The target was the regulatory protein RecX from Nitrincola.

Target sequence: MKTPLDAAALKNRVIGLLARREYSRLELIQRLRQQAASVSILNNVLDALEQDGYLSDQRCAESFIRQRLGQYWGPKRIRYELQQKGIPASLINRLLEEADPDWDALALNLATKRFDLSGRADLKEQAKRLRYLVNYGFSYDQAQRALKTDLM

Starting minibinder sequence: MSLAEVKSPYDALLLIREEFFGGDYDSDDDEDEEEEDEEVEKAMQSPEFKEYFELGQKLAALRQ

Folding the sequences together gives this model.
Amino acid sequence: MKTPLDAAALKNRVIGLLARREYSRLELIQRLRQQAASVSILNNVLDALEQDGYLSDQRCAESFIRQRLGQYWGPKRIRYELQQKGIPASLINRLLEEADPDWDALALNLATKRFDLSGRADLKEQAKRLRYLVNYGFSYDQAQRALKTDLM
Amino acid sequence: MSLAEVKSPYDALLLIREEFFGGDYDSDDDEDEEEEDEEVEKAMQSPEFKEYFELGQKLAALRQ
Repeated sequence: MKTPLDAAALKNRVIGLLARREYSRLELIQRLRQQAASVSILNNVLDALEQDGYLSDQRCAESFIRQRLGQYWGPKRIRYELQQKGIPASLINRLLEEADPDWDALALNLATKRFDLSGRADLKEQAKRLRYLVNYGFSYDQAQRALKTDLM
Repeated sequence: MSLAEVKSPYDALLLIREEFFGGDYDSDDDEDEEEEDEEVEKAMQSPEFKEYFELGQKLAALRQ
């Protein structure tokens, strides 16, 4: 059986992970809880790393938002994934407000990259395109506006 | 970022990230935890990684 990780080993492991990318606190708990000597020790290590500036839910969320906006994700999908990372709703709301994305422009850009919008689409194709944009996290209204605006 | 620009534990972390992992990470790559663990463990054997890691720890102690 492998020896559980003590505080020093957990600290080194977490800093190694954070050196590769930002993590949320919840992601690190989920990743390491079964390897840690106790959940209490893991939480104490994470508290210290947060106090020292190594760990930040805000930086994790900011990095995620930046990357996913560059991939044309819509607001519903971004919020859902940040919630799964344990980021508080108030922080998600503030960070998305600060980024102030043009959701209609993002939906349009996604549609133009994925579909040939130069011709008239039948109802089956229109439904496919709408579903695709909604699966990327845009509201039905945002998706409909993007597909209607491009036809003009 | 250069070593001379490292002023915080987080700056040391960013220097490591840039030197060993190519900067910002695409979260789509996070799905393979075992492969990530191996990549991190290999990087941690480097003398340069250890140097930057220790610098970050010294800076953390000074900020107390």

All structures and outcomes described here were predicted by computation, and none was verified by measurement.

## Design 1: positions 10 and 46

For predicted binding, histidine in place of the binder's Tyr10 and aspartate in place of Ser46 were harmful, so the starting design remained the reference. Histidine kept a hydrogen bond to target Glu22 and added one to Arg59, but its smaller ring no longer rested against Glu22. Binder Tyr25 also lost contact with target Arg21 and Gln67. Position 46 never steadily touched the target.

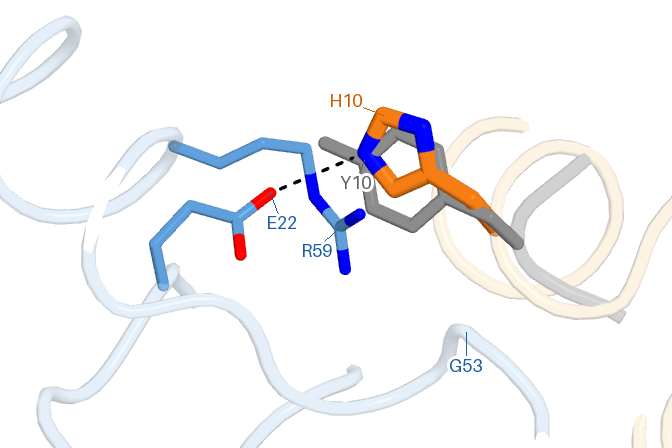
Histidine (orange) in place of Tyr10 (gray), with target Glu22, Gly53 and Arg59 in blue. Dashes in these pictures mark polar contacts in a single prediction; some don't hold up in repeat predictions, and the text doesn't count them.

## Design 2: positions 13 and 21

As far as modelled binding went, phenylalanine in place of Leu13 and glutamine in place of Phe21 were highly detrimental. Both original residues, in the binder's first helix, had covered target Ala19, with Leu13 also reaching Leu18 and Tyr54, and Phe21 reaching Arg20. The variant could not be placed reliably, so disruption of this nonpolar patch was only an inference.

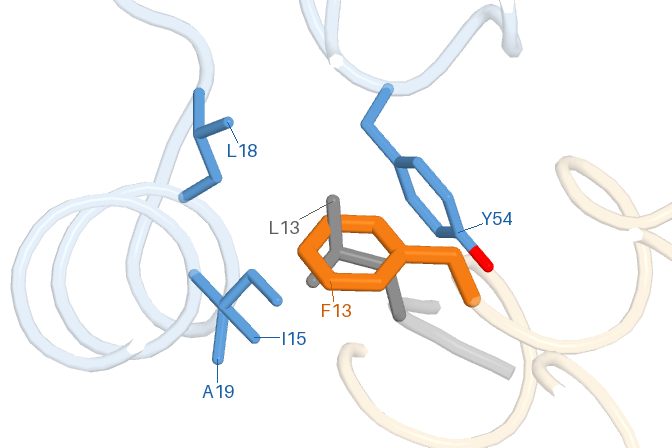
Phenylalanine in place of Leu13, with target Ile15, Leu18, Ala19 and Tyr54.

## Design 3: positions 13 and 26

With glutamate in place of Leu13 and threonine in place of Asp26, predicted affinity was severely compromised. Glutamate stayed against target Ala19 and Tyr54 and hydrogen-bonded to the Ala19 backbone, but lost Leu18. Thr26 gained a backbone hydrogen bond to target Gln67. Burying a charge among nonpolar groups probably cost more than these bonds returned.

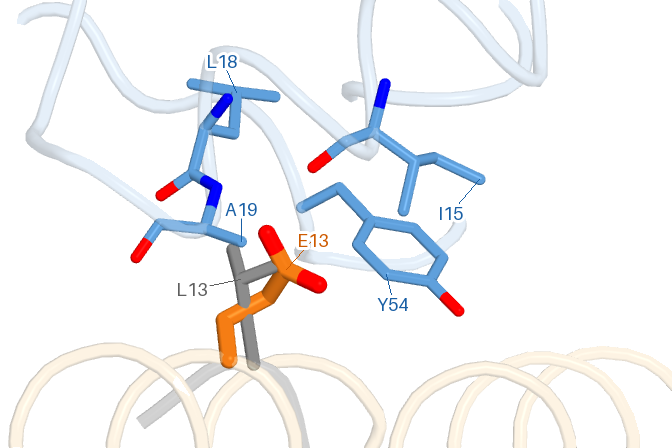
Glutamate in place of Leu13, with target Leu18, Ala19 and Tyr54.

## Design 4: positions 28 and 63

Against the reference, the design with phenylalanine in place of Asp28 and glutamine in place of Arg63 won on predicted affinity and became the new reference. In the binder's loop, Asp28 had formed a salt bridge with target Arg68. Phenylalanine held Arg68 through a backbone hydrogen bond instead and settled its ring among target Arg21, Cys60, Ser63, Phe64, Gln67 and Lys85. Binder Ser27 and Glu36 gained contacts with target Arg21 and Leu17, respectively. Position 63 only grazed target Asp52 before and after, so filling the pocket was the likelier cause, though it was not tested alone.

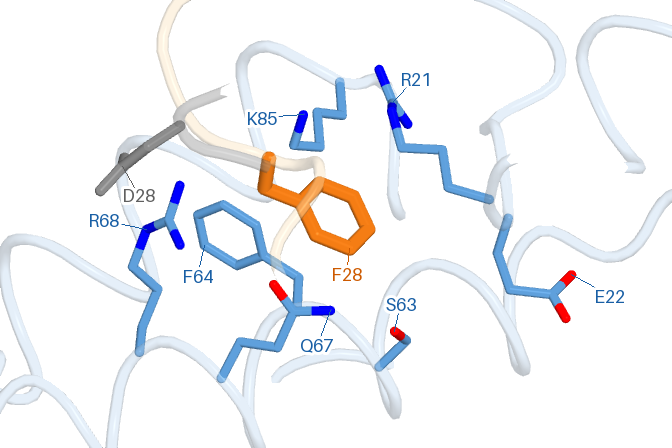
Phenylalanine in place of Asp28, with the old binder overlaid on the new pose, near target Arg21, Phe64, Gln67 and Arg68.

## Design 5: positions 28, 31 and 60

The predictions put tyrosine in place of Phe28, tryptophan in place of Glu31 and lysine in place of Ala60 below the reference. Tyrosine kept only target Arg21 from the pocket, suggesting that its hydroxyl fitted poorly. Trp31 gave up a salt bridge with target Arg21 to lean on Arg20. A new bridge between Lys60 and target Asp52 did not rescue the combination.

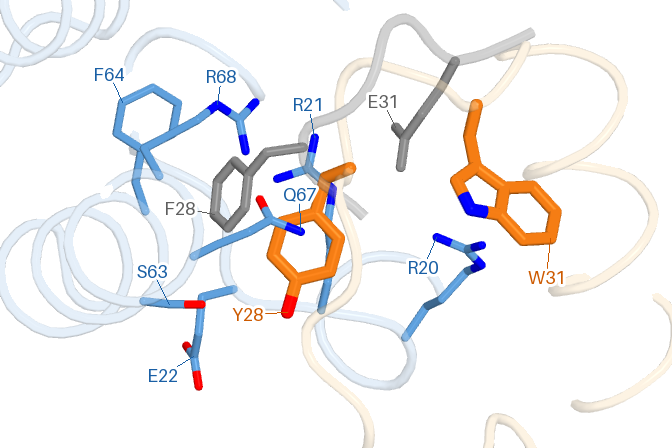
Tyrosine in place of Phe28 and tryptophan in place of Glu31, with target Arg20, Arg21 and Phe64.

## Design 6: positions 24, 25 and 57

The computed effect of glutamate in place of Asp24, lysine in place of Tyr25 and leucine in place of Gln57 on binding was positive, and this design became the reference. Glu24 kept the salt bridge with target Arg66 and, presumably through its extra length, also hydrogen-bonded to Ser63 and lay against Gln67. Position 25 exchanged contact with target Arg20 for a backbone hydrogen bond to Gln67, while position 57 kept its backbone bond to target Tyr54. The new contacts pointed to the loop without isolating any replacement.

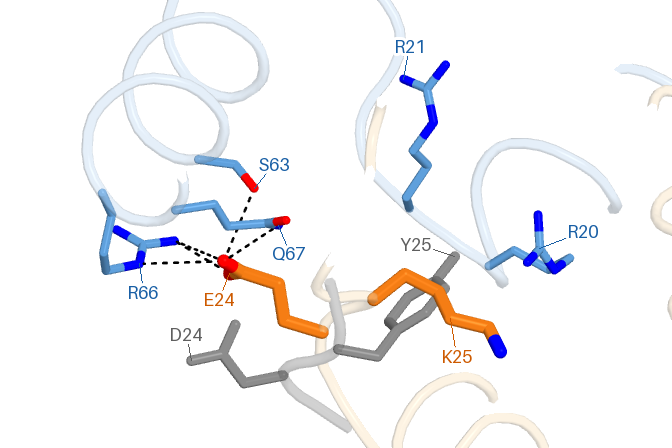
Glutamate in place of Asp24 and lysine in place of Tyr25, with target Arg20, Ser63, Arg66 and Gln67.

## Design 7: positions 9 and 17

For predicted binding, lysine in place of Pro9 and tyrosine in place of Arg17 were very harmful. Pro9 had rested on target Tyr54. Arg17 had hydrogen-bonded to the backbone of target Leu18 and Ala19 and paired with Glu22, a network tyrosine was unlikely to reproduce. No dependable complex emerged to show what had changed.

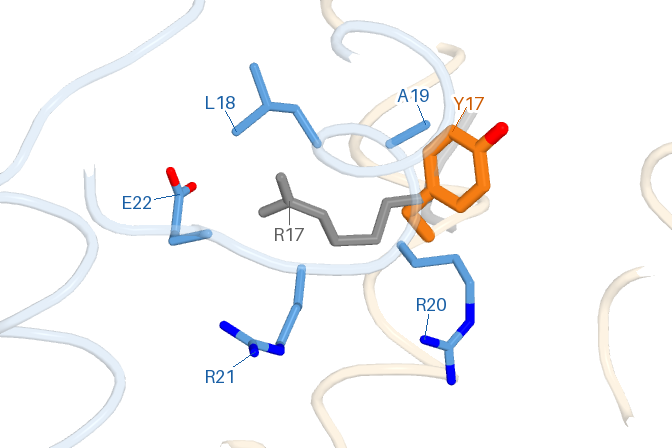
Tyrosine in place of Arg17, overlaid on the reference pose, with target Leu18, Ala19 and Glu22.

## Design 8: positions 29, 33 and 53

As far as modelled binding went, glutamine in place of Asp29, aspartate in place of Glu33 and lysine in place of Phe53 were about neutral, and were not carried forward. Position 29 lost its salt bridge to target Arg68, while Asp33 preserved the contacts with target Arg31. Lys53 still touched target Ile15 and now hydrogen-bonded to Asn12. Binder Phe28 lost part of its pocket, and the contacts did not explain why the losses were tolerated.

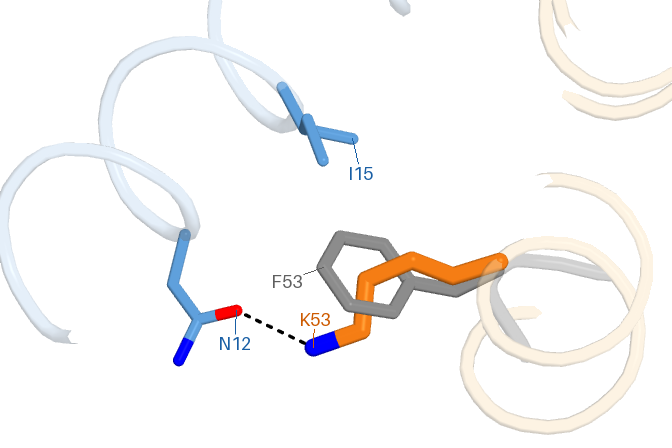
Lysine in place of Phe53, with target Asn12 and Ile15.

## Design 9: positions 28 and 29

With methionine in place of Phe28 and glutamate in place of Asp29, expected affinity was badly compromised. Methionine left the pocket for target Arg68 and Trp73, and Glu29 lost the Arg68 salt bridge. Binder Tyr10 and Leu13 also released target Glu22 and Ala19, respectively. Since design 8 had tolerated losing that bridge, the missing ring was the stronger suspect.

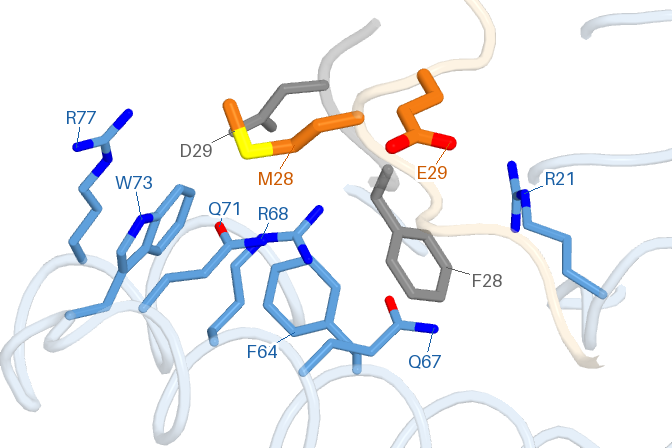
Methionine in place of Phe28 and glutamate in place of Asp29, with target Phe64, Arg68 and Trp73.

## Design 10: positions 26 and 63

Against the reference, the design with serine in place of Asp26 and tyrosine in place of Gln63 lost on predicted affinity. Serine hydrogen-bonded to target Gln67, which aspartate had only brushed, but tyrosine dropped a bond to the backbone of target Asp52. Binder Phe28 lost target Ser63 and Gln67, and binder Arg17 lost target Arg20. These losses may have outweighed the new bond.

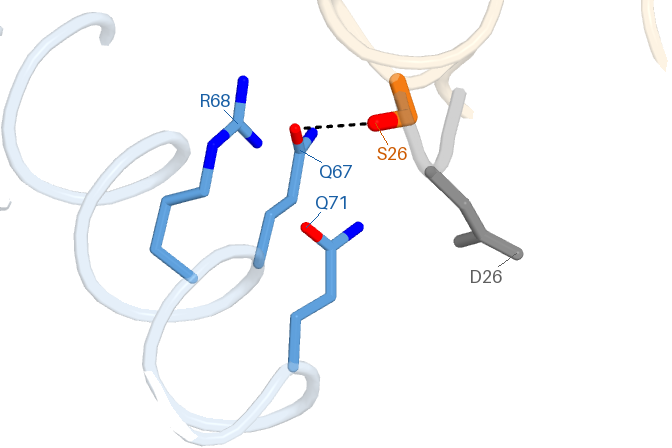
Serine in place of Asp26, with target Gln67, Arg68 and Gln71.

## Design 11: positions 21, 29 and 36

The predictions put glutamate in place of both Phe21 and Asp29, with glutamine in place of Glu36, far below the reference. In the binder's second helix, Glu36 had formed salt bridges with target Arg20 and Arg31, which neutral glutamine could not do. The nonpolar cover that Phe21 gave target Ala19 was also removed. Either might have mattered, but the complex was too uncertain to interpret.

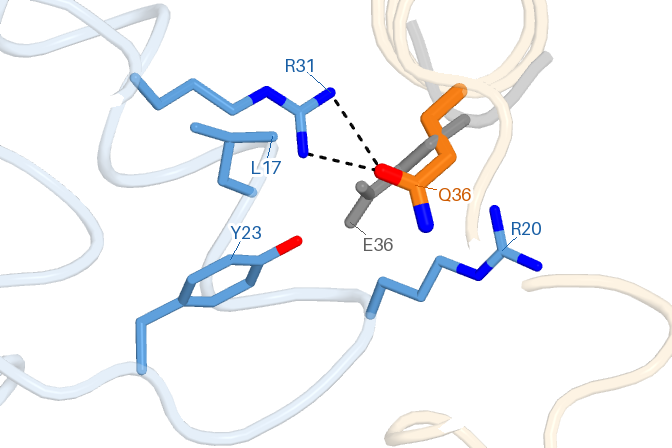
Glutamine in place of Glu36, with target Leu17, Arg20, Tyr23 and Arg31.

## Design 12: positions 10 and 27

The computed effect of phenylalanine in place of Tyr10 and glutamate in place of Ser27 on binding was negative. Without the hydroxyl, position 10 kept target Arg59 but lost Glu22. The new glutamate traded a backbone bond to target Gln67 for contact with Arg21 and a salt bridge to Lys85. It also approached the target's own Glu27, where repulsion may have offset that gain.

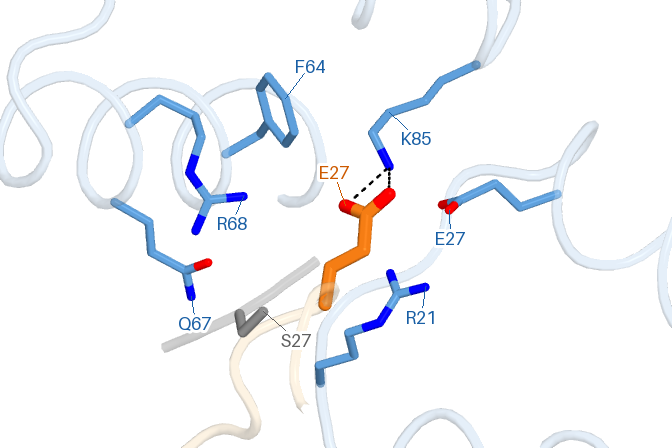
Glutamate in place of Ser27, with target Arg21, Glu27, Gln67 and Lys85.

## Design 13: positions 28, 36 and 39

For predicted binding, arginine in place of Phe28, lysine in place of Glu36 and phenylalanine in place of Glu39 were very harmful. Arg28 left the pocket and hydrogen-bonded to target Gln71, close to the like charge of Arg68. Positions 36 and 39 lost steady contact, including their salt bridges to target Arg20, and the binder shifted. The more positive binder surface probably suited this arginine-rich face poorly.

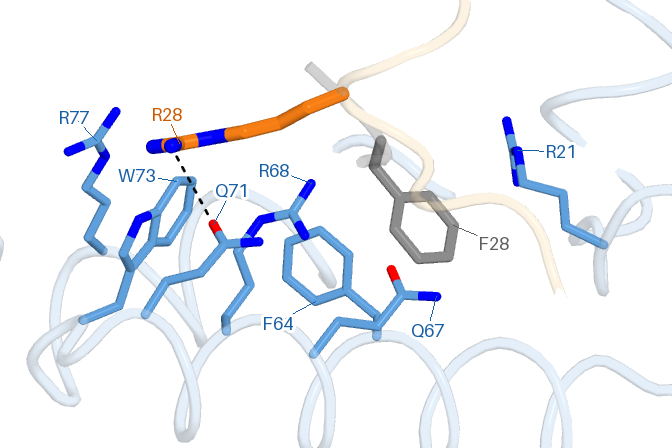
Arginine in place of Phe28, with target Phe64, Arg68 and Gln71.

## Design 14: positions 10 and 28

As far as modelled binding went, glutamine in place of Tyr10 and isoleucine in place of Phe28 were strongly detrimental. Glutamine kept target Arg59 but lost Glu22. Isoleucine touched only target Arg68, suggesting that a branched hydrophobic chain could not stand in for the flat ring. Binder Leu13 and Arg17 both lost their hold on target Ala19.

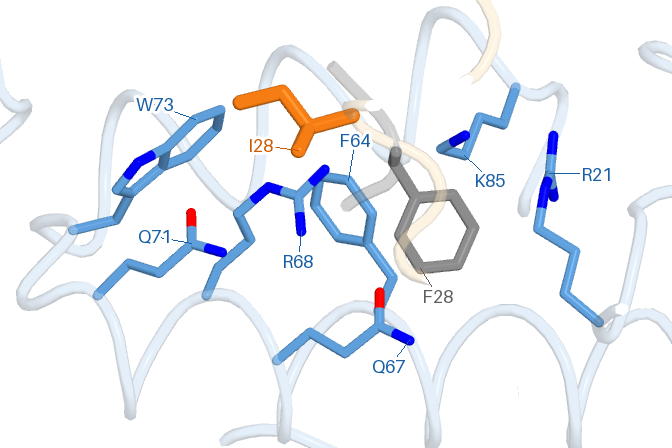
Isoleucine in place of Phe28, with target Arg21, Phe64 and Arg68.

## Design 15: positions 17 and 53

With glutamate in place of Arg17 and tryptophan in place of Phe53, predicted affinity was severely compromised. No trustworthy arrangement was found. Glutamate would have removed arginine's hydrogen-bond donors and set an acid beside target Glu22, although tryptophan might also have crowded target Asn12 and Ile15.

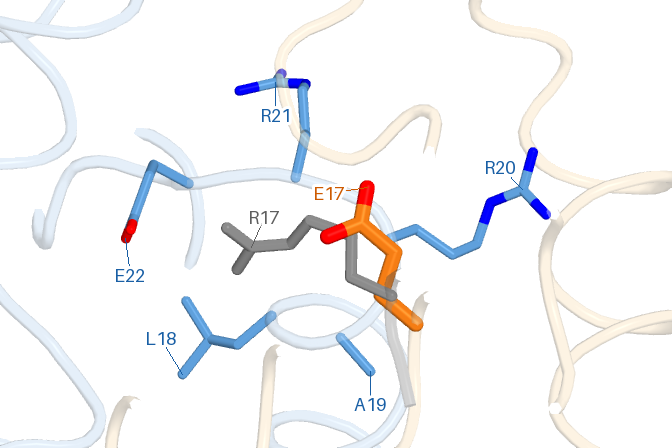
Glutamate in place of Arg17, with target Leu18, Ala19 and Glu22.

## Design 16: positions 17 and 28

Against the reference, the design with phenylalanine in place of Arg17 and leucine in place of Phe28 lost heavily on predicted affinity. Its position on the target was unresolved. A plausible cause was the joint removal of arginine's polar network around target Ala19 and Glu22 and of the ring beside target Phe64.

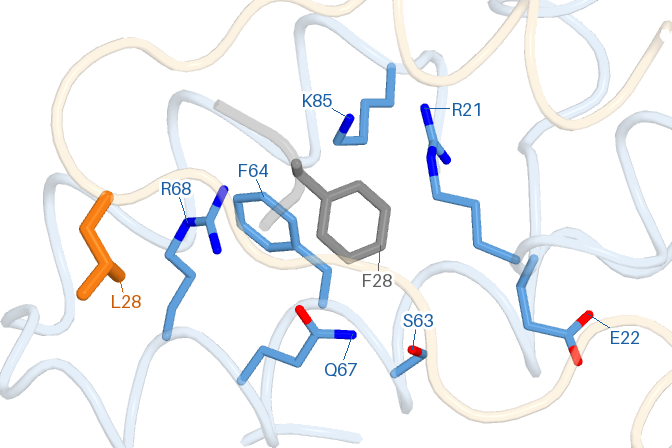
Leucine in place of Phe28, overlaid on the reference pose, with target Arg21, Phe64 and Gln67.

## Design 17: positions 21, 27 and 57

The predictions put alanine in place of Phe21, aspartate in place of Ser27 and isoleucine in place of Leu57 far below the reference. Alanine scarcely reached target Ala19 and lost Arg20, while Ile57 lost the backbone bond to target Tyr54. Asp27 gained salt bridges with target Arg68 and Lys85 but sat near target Glu27. Binder Tyr10 and Leu13 also shed contacts, suggesting a loosened first helix.

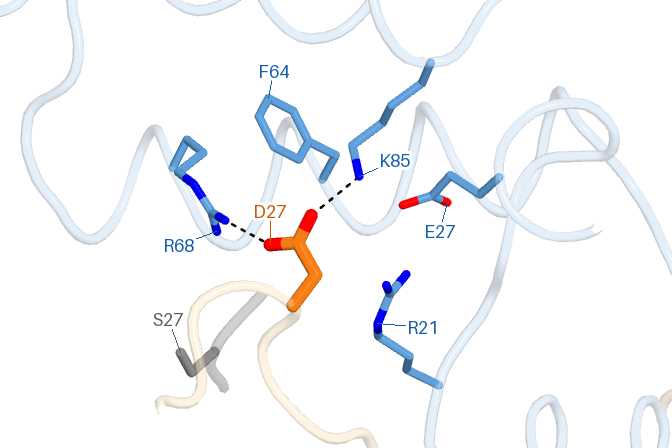
Aspartate in place of Ser27, with the old binder overlaid on the new pose, near target Glu27, Arg68 and Lys85.

## Design 18: positions 9, 33 and 53

The computed effect of isoleucine in place of both Pro9 and Phe53, with aspartate in place of Glu33, on binding was strongly negative. The complex could not be modelled reliably. Asp33 had been tolerated in design 8, so suspicion fell on the branched side chains at position 9, by target Tyr54, and position 53, by target Asn12 and Ile15.

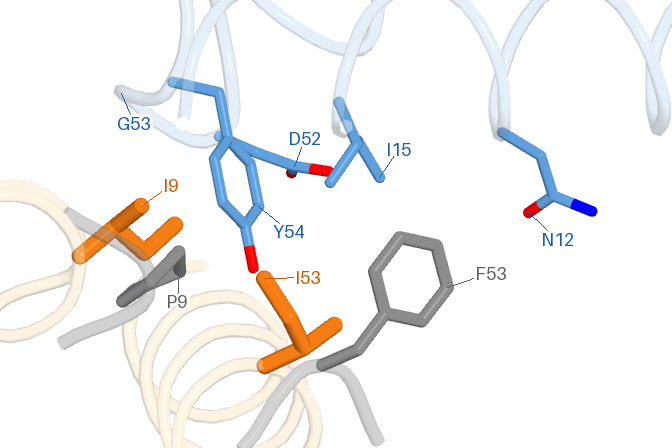
Isoleucine in place of Pro9 and Phe53, with target Asn12, Ile15 and Tyr54.

## Design 19: positions 9, 21 and 36

For predicted binding, leucine in place of Pro9, aspartate in place of Phe21 and serine in place of Glu36 were very harmful. No credible structure showed the new contacts. As in design 11, an acid aimed at target Ala19 and the loss of the charge between target Arg20 and Arg31 were plausible causes, as was removing the proline here.

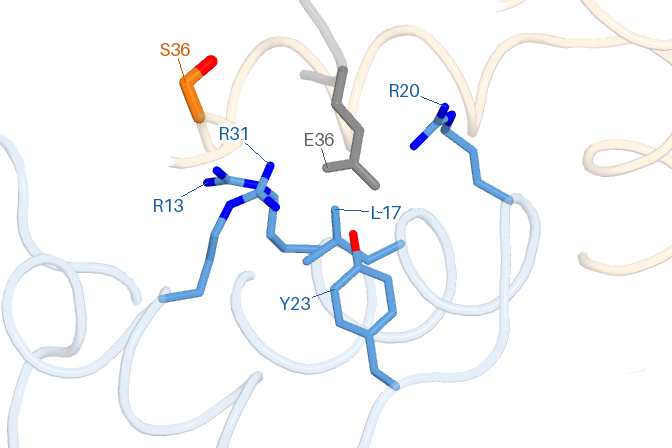
Serine in place of Glu36, overlaid on the reference pose, with target Arg20, Tyr23 and Arg31.

## The resulting binder

Design 6 was the best overall and was predicted to bind far better than the start. It carried Phe28 and Gln63 from design 4, along with its own Glu24, Lys25 and Leu57.

Final sequence: MSLAEVKSPYDALLLIREEFFGGEKDSFDDEDEEEEDEEVEKAMQSPEFKEYFELGLKLAALQQ

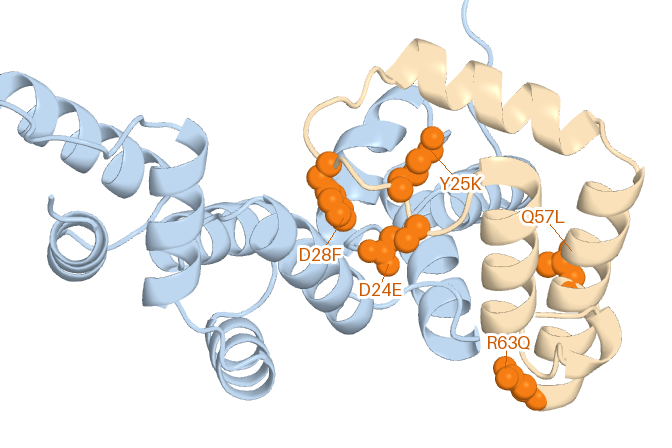
The final complex, with the target pale blue, the binder pale orange and the replaced side chains as orange spheres.

## What the predictions favored

Because replacements always came in groups, these preferences were inferences. In the binder's first helix, the predictions favored nonpolar Leu13 and Phe21 around target Ala19, Arg17 bonded to the target backbone and Glu22, Tyr10 reaching that same glutamate, and Pro9 against target Tyr54.

In the loop, they favored phenylalanine at 28, in the pocket beside target Phe64. Every design with tyrosine, methionine, arginine, isoleucine or leucine there fared worse. Glutamate at 24 suited target Ser63 and Arg66. In the second helix, acids at 33, 36, 37 and 39 matched the patch formed by target Arg13, Arg20 and Arg31. Binder positions 29, 33 and 53 showed some latitude.

The predictions argued against acids at 13, 17, 21 or 27, aromatic rings at 17, a small side chain at 21 and removal of the charge at 36. Extra salt bridges did not rescue designs that gave up the pocket or the first helix's packing.